# Side-chain swaps in a nanobody against LOX-1

Our target was the C-type lectin domain of human oxidized low-density lipoprotein receptor 1 (LOX-1).

Target sequence: HGENCYLFSSGSFNWEKSQEKCLSLDAKLLKINSTADLDFIQQAISYSSFPFWMGLSRRNPSYPWLWEDGSPLMPHLFRVRGAVSQTYPSGTCAYIQRGAVYAENCILAAFSICQ

Starting nanobody, numbered sequentially along the chain: QVQLVETGGGLVQPGGSLRLSCTASGFTFSDFSMRWVRQAPGKGLEWLSGIEAVDGRTTYADSVKGRFTISRDNAKNTLYLQMNSLQPDDTAVYFCAADLFAYDETLGLWVLRVYWGQGTQVTVSS

Backbone model:
């Protein structure tokens, strides 16, 4: 048997504040480890047009995408779209919206998923 | 207490068929979407198929489309996976999963709880 639990924020914040919010709930921003994980999340947000921050970020395009625990994004899991070639002083963070994952400036506000 | 129990696995020759069952308890089965996933030796969890609660709409991963059929019987709280044209690459532990998405009054947030059972072994070998 097993169980995964995902928490969906009621408010919109930049990536750092979203990370802090998850921590206050004894959780971390979403990490996707498998196609099954991805499907669970895509299904849950299928009714929403909102962007949701996840725990994936990088300093700039020359660095690998890393989860909060330091592990790299697995190459076959999903593609990151959006601002993939941009460099931002605050770094680049990933969000999921309507089933696709996008890169964006970490200072922008979005909802978030904690786990 | 949410429980999911998968049955129907076994050893089958290439080209053969199996029907898996998943019996659910501890929640209102008809209210929630269900899925089949599998884990091959040394691999991560792979999504295979889903069936929606609201309209019964089914979806399939490309790797199984046309060979596998998901269905549910809400009166029996049971989910099924009919697997045809099985090949050695289909060897895995198969799990059913329930997606329980609800507002949690204590946390003040929407919560997705995904449950799965112990799984049932399917081995395709000559």

Every structure and ranking here came from computational prediction, and none from a laboratory measurement.

## 1. W110V

We began in the nanobody's CDR3 with W110V, which ranked far worse than the start. Trp110 had made a backbone-to-backbone hydrogen bond with Phe8, on a target strand, but with valine the nanobody could not be placed reliably. Valine offers the same backbone groups, so perhaps its branching close to the main chain disturbed the local shape.

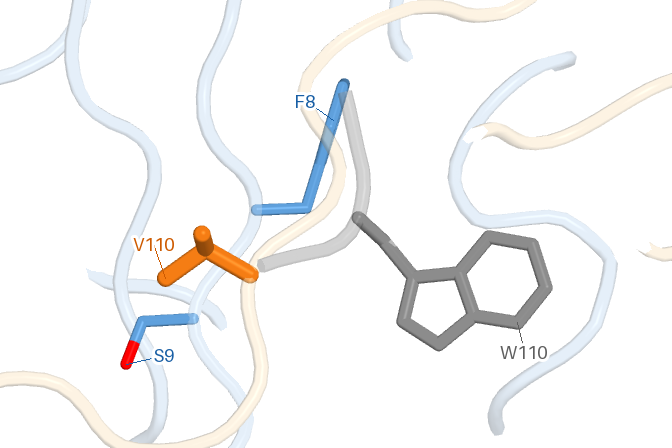
W110V beside target Phe8 and Ser9, with the old side chain in gray, the new one in orange and the target in blue. In every panel, a dashed line is a polar contact in that particular model; only those that persist from model to model count as bonds in the text.

## 2. Y115N

Y115N ranked about level with the start, which remained our working design. Tyrosine and asparagine both rested against target Glu3, suggesting that this CDR3 position did not need a ring. Elsewhere the nanobody gained some packing, including Leu109 against target Ser10, while its Ala97 lost touch with target Phe40.

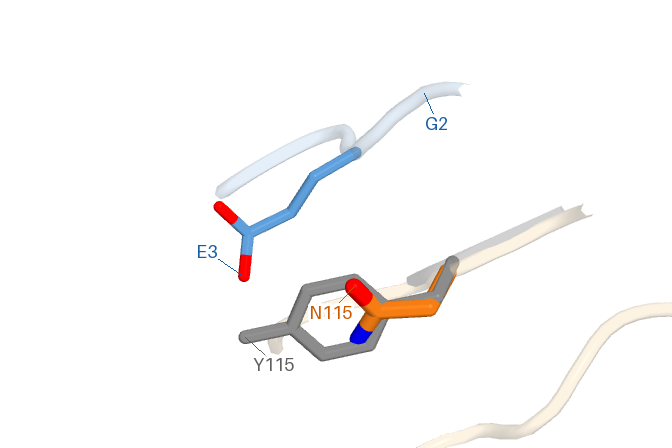
Y115N with target Gly2 and Glu3.

## 3. D99R

With D99R, the design ranked far worse. Asp99 in CDR3 had only grazed Phe40 and Gln43 on the target's helix, yet arginine left no dependable model of the complex. A long, positive side chain may have been hard to fit there, especially with the nanobody's Arg35 already against those same residues.

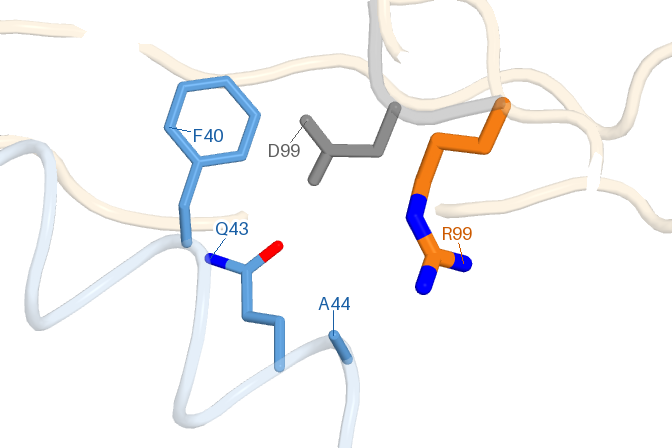
D99R with target Phe40, Gln43 and Ala44.

## 4. E52Y + L109Y

The pair E52Y + L109Y ranked far worse than the working design. Glu52 in CDR2 had brushed target Gln43, and Leu109 in CDR3 had leaned on target Ser9. With both tyrosines present, the binding arrangement became uncertain. Extra bulk was one possible cause, but we could not tell which swap was responsible.

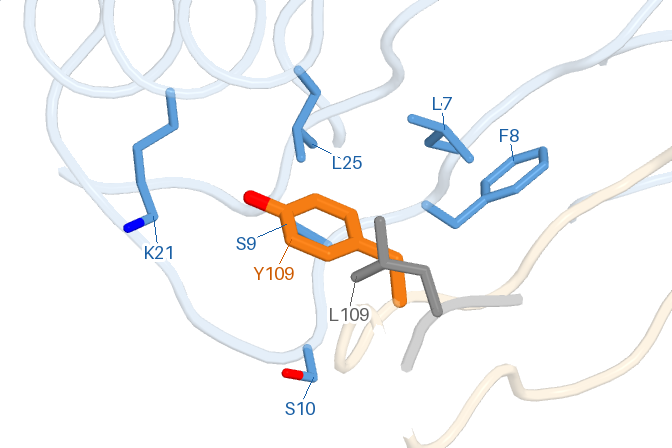
L109Y among target Leu7, Phe8, Ser9, Ser10, Lys21 and Leu25.

## 5. S33N + W110F

S33N + W110F ranked better and became the working design. Neither serine nor asparagine at CDR1 position 33 touched the target consistently, and Phe110 kept the backbone hydrogen bond to target Phe8. The nanobody's Asp99 and Trp116 now packed against target Phe40, although some other packing disappeared, including that of Leu112 on target Phe8. The smaller ring may have let CDR3 settle differently, but neither swap was tested alone.

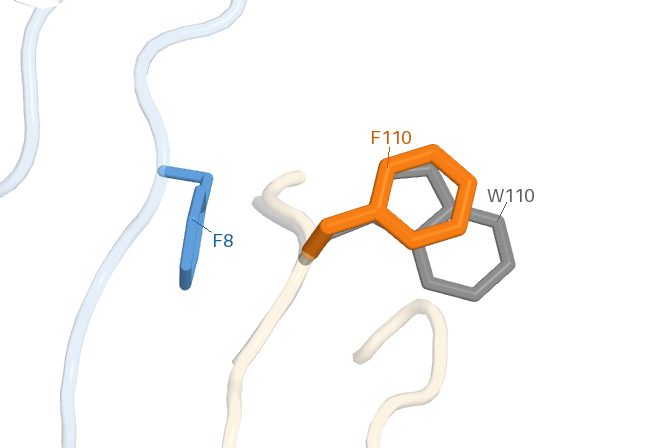
W110F beside target Phe8.

## 6. D99N + A102R

Adding D99N + A102R gave a design that ranked slightly better, and both CDR3 swaps were carried forward. Asn99 lay against target Phe40 as aspartate had, while position 102 made no lasting contact before or after. The nanobody regained packing from Arg35 to target Asp39 and from Leu112 to target Phe8. A neutral amide might suit an aromatic neighbor better than a charged group, though the small gain belonged to the pair.

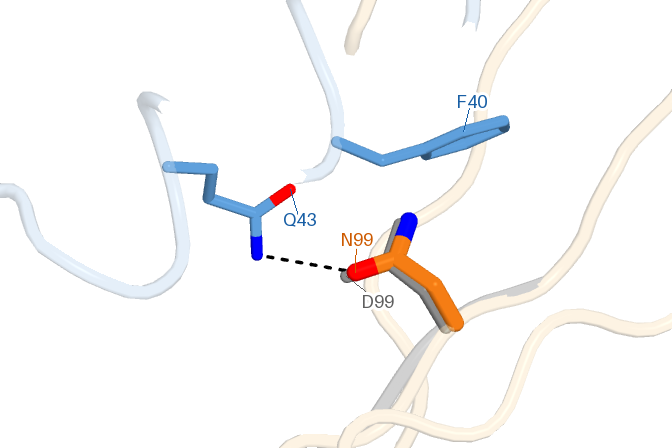
D99N with target Phe40 and Gln43.

## 7. F110N

The single swap F110N ranked better, so it joined the working design. The backbone hydrogen bond to target Phe8 persisted, while the nanobody's Trp47 and Leu109 lost packing against target Ala36 and Leu7, respectively. Those contacts did not explain the gain. Asparagine readily adopts backbone shapes that valine resists, so local conformation may have mattered more here than hydrophobic surface.

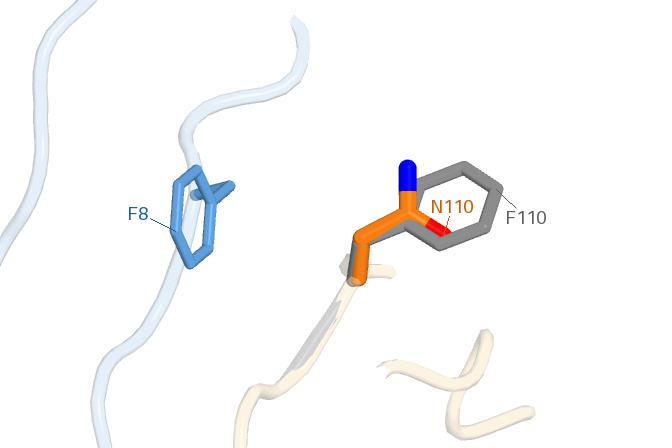
F110N beside target Phe8.

## 8. R35N

R35N, in CDR1, ranked far worse. Consider what arginine had been doing: it lay against Asp39 and Phe40 on the target's helix and formed a salt bridge with that aspartate. With asparagine, no convincing complex emerged. The likely reason was that a short, neutral side chain supplied neither the reach nor the complementary charge.

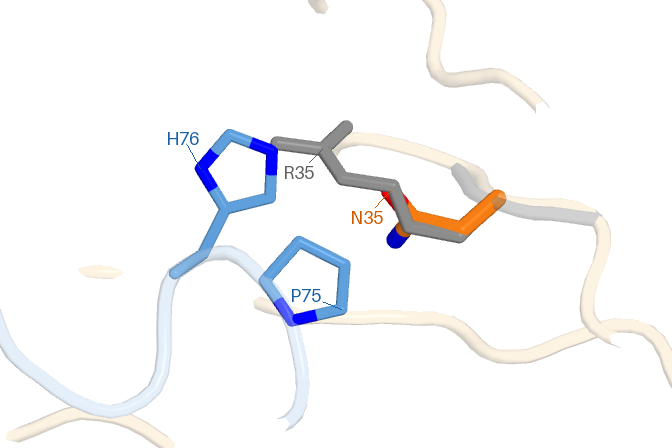
R35N with target Pro75 and His76, the old binder overlaid on the new pose.

## 9. V111D

Back in CDR3, V111D ranked far worse than the working design. Val111 had made a hydrophobic contact with target Leu7, and its neighbors on both sides had hydrogen-bonded to the target's backbone. Aspartate left the nanobody's placement in doubt. Pressing a carboxylate against leucine costs it water and offers no polar partner, which plausibly upset this paired stretch.

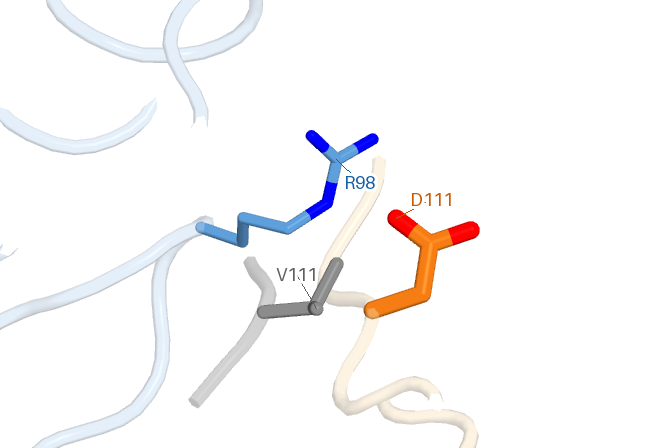
V111D with target Arg98, the old binder superimposed on the new pose.

## 10. F101L

F101L left the ranking essentially unchanged, and the working design kept phenylalanine. That CDR3 ring had touched both Phe8 on the target's strand and Ala44 on its helix, whereas leucine held only Phe8. Among other shifts, the nanobody's Gln3 gained a hydrogen bond to target His1, and its Arg35 slipped off target Phe40. A sizeable aliphatic side chain apparently could stand in for the ring.

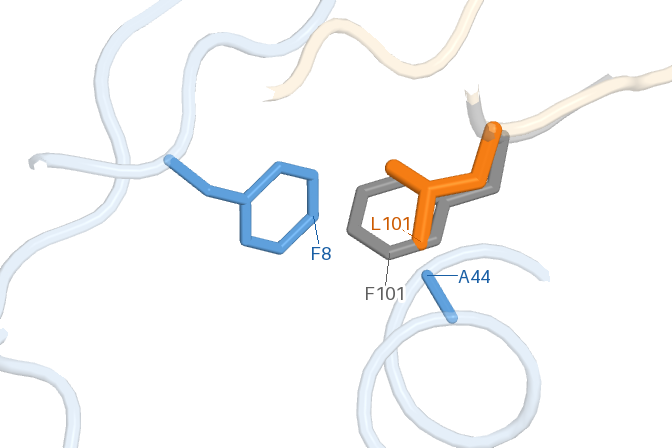
F101L with target Phe8 and Ala44.

## 11. N110F + Y115H

Together, N110F + Y115H ranked far worse. Both positions kept their contacts, Phe110 with the backbone of target Phe8 and His115 with target Glu3. At the helix, however, the nanobody's Arg35 lost packing on target Asp39 and Phe40, and its Asn99 left Phe40, even as framework Leu45 gained backbone hydrogen bonds. Phenylalanine at 110 had already ranked below asparagine, so that reversal probably explained part of the drop; histidine may have added to it.

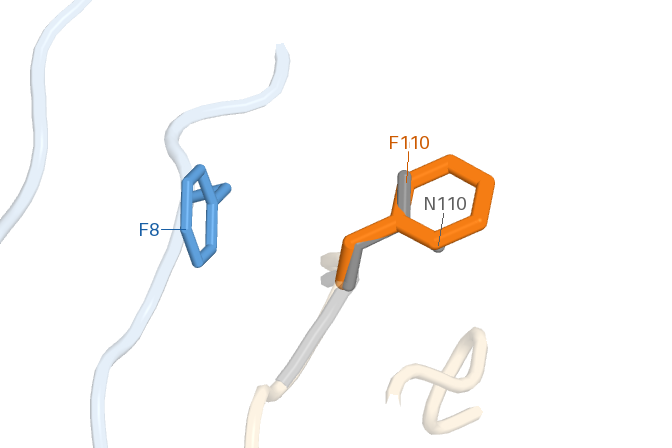
N110F beside target Phe8.

## 12. F101L + N110Q

The design carrying F101L + N110Q ranked far worse. Phe101 had packed against target Phe8 and Ala44, and Asn110 had bonded to the backbone of that same Phe8; the new complex was too uncertain to interpret. Because F101L alone had made little difference, suspicion fell on glutamine, by itself or combined with leucine. An amide set one carbon farther out seemed a poor substitute for asparagine.

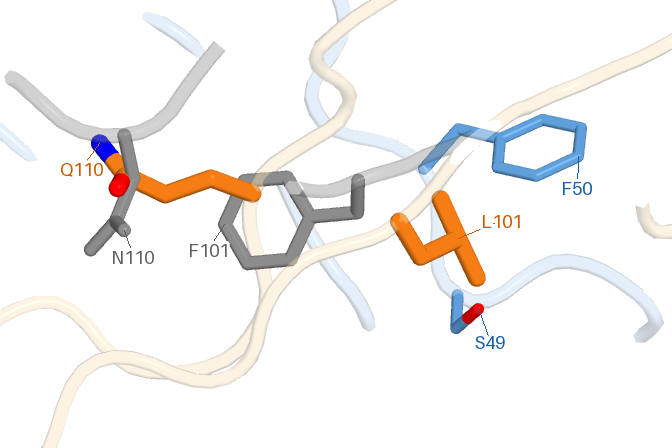
F101L + N110Q with target Ser49 and Phe50, the old binder laid over the new pose.

## 13. F101V

F101V ranked worse than the working design. Valine still touched target Ala44 but lost target Phe8, although the nanobody's Asn110 picked up packing there. Compare leucine, which had kept Phe8, given up Ala44 and held its rank. Reaching the target's aromatic ring therefore looked like the more important job for position 101, and valine was probably too short.

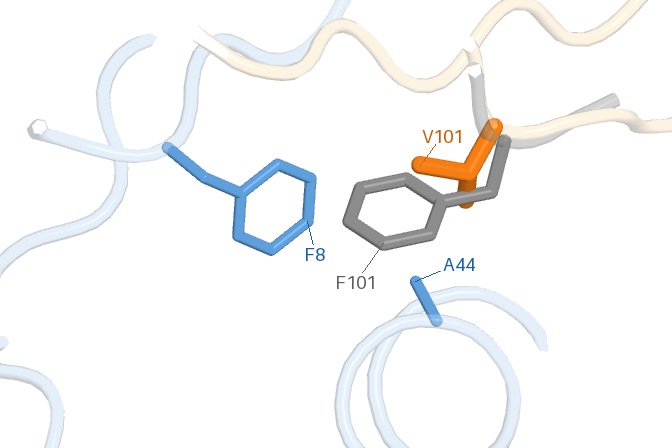
F101V with target Phe8 and Ala44.

## 14. R35H + F101Y

When R35H + F101Y went in, the design ranked far worse. Tyr101 preserved the contacts with target Phe8 and Ala44. His35 touched target Phe40 but lost both the packing and the salt bridge with target Asp39, and framework Trp47 lost its hydrogen bonds to target Thr35 and Asp39. Histidine is shorter than arginine and mostly uncharged, so this echoed R35N, although a cost from tyrosine could not be excluded.

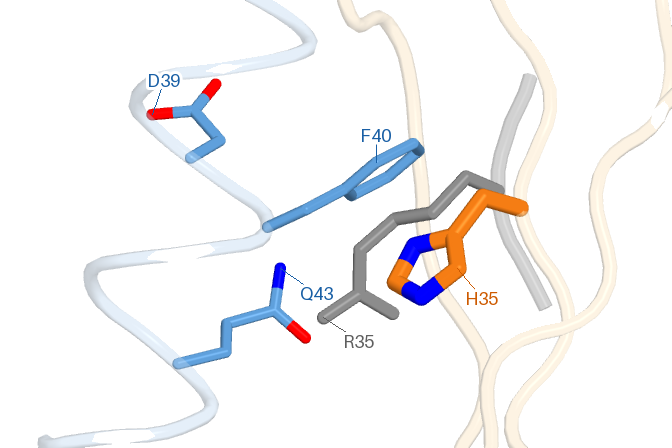
R35H with target Asp39, Phe40 and Gln43.

## 15. L109W + V114M

L109W + V114M ranked far worse. Where Leu109 had touched only target Ser9, tryptophan spread across target Leu7, Phe8, Ser9, Leu25 and Cys114. The nanobody's Met114 kept valine's backbone bond to target Asn4 and its packing on target Tyr6 and Phe40. Meanwhile, the nanobody's Ala97 and Asn99 came away from target Phe40, and its Arg35 lost packing on target Asp39. Bulk from either swap may have compromised the fit at the helix.

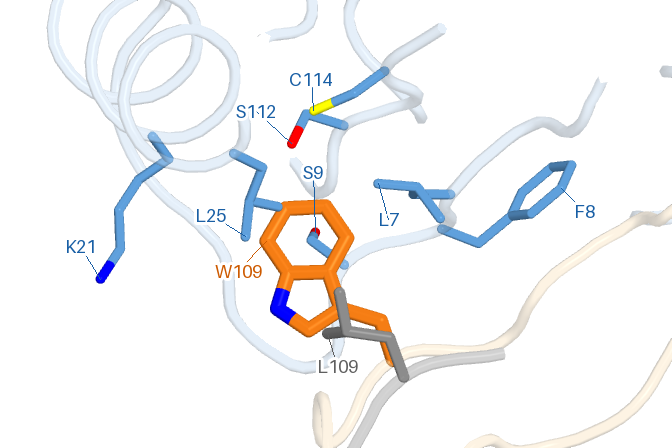
L109W among target Leu7, Phe8, Ser9, Lys21, Leu25, Ser112 and Cys114.

## What the predictions favored

Design 7 was the best overall and ranked far better than the start, from which it differed by S33N + D99N + A102R + W110N.

Its sequence: QVQLVETGGGLVQPGGSLRLSCTASGFTFSDFNMRWVRQAPGKGLEWLSGIEAVDGRTTYADSVKGRFTISRDNAKNTLYLQMNSLQPDDTAVYFCAANLFRYDETLGLNVLRVYWGQGTQVTVSS

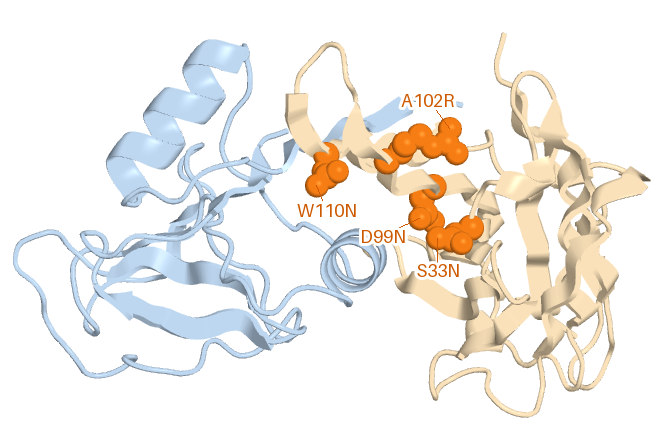
The whole final complex, with the target in pale blue, the nanobody in pale orange and side chains that differ from the start as orange spheres.

So what did this target want? The confidently predicted interface had two parts. Along the target's strand, the nanobody's Asn110, Leu112 and Val114 paired backbones with Phe8, Tyr6 and Asn4, respectively. Between them, hydrophobic Val111 met target Leu7 and Arg113 formed a salt bridge with target Glu3. At the target's helix, Asp39 took a salt bridge from the nanobody's Arg35 and a hydrogen bond from its Trp47, while target Phe40 was covered by binder residues including Ala97, Asn99, Leu112, Val114 and Trp116.

In the binder, the predictions favored long, positive arginine at 35, a nonpolar side chain at 111, asparagine at 110, and phenylalanine or leucine at 101 to reach target Phe8. A compact residue suited 99, and 115 did not appear to need its ring. They disfavored shorter, neutral replacements at 35, arginine at 99, aspartate at 111, valine at 101 or 110, and probably glutamine at 110. Both pairs that put a large aromatic at 109 also fared badly, so the safer course for predicted binding was to preserve the fit at strand and helix together before adding bulk.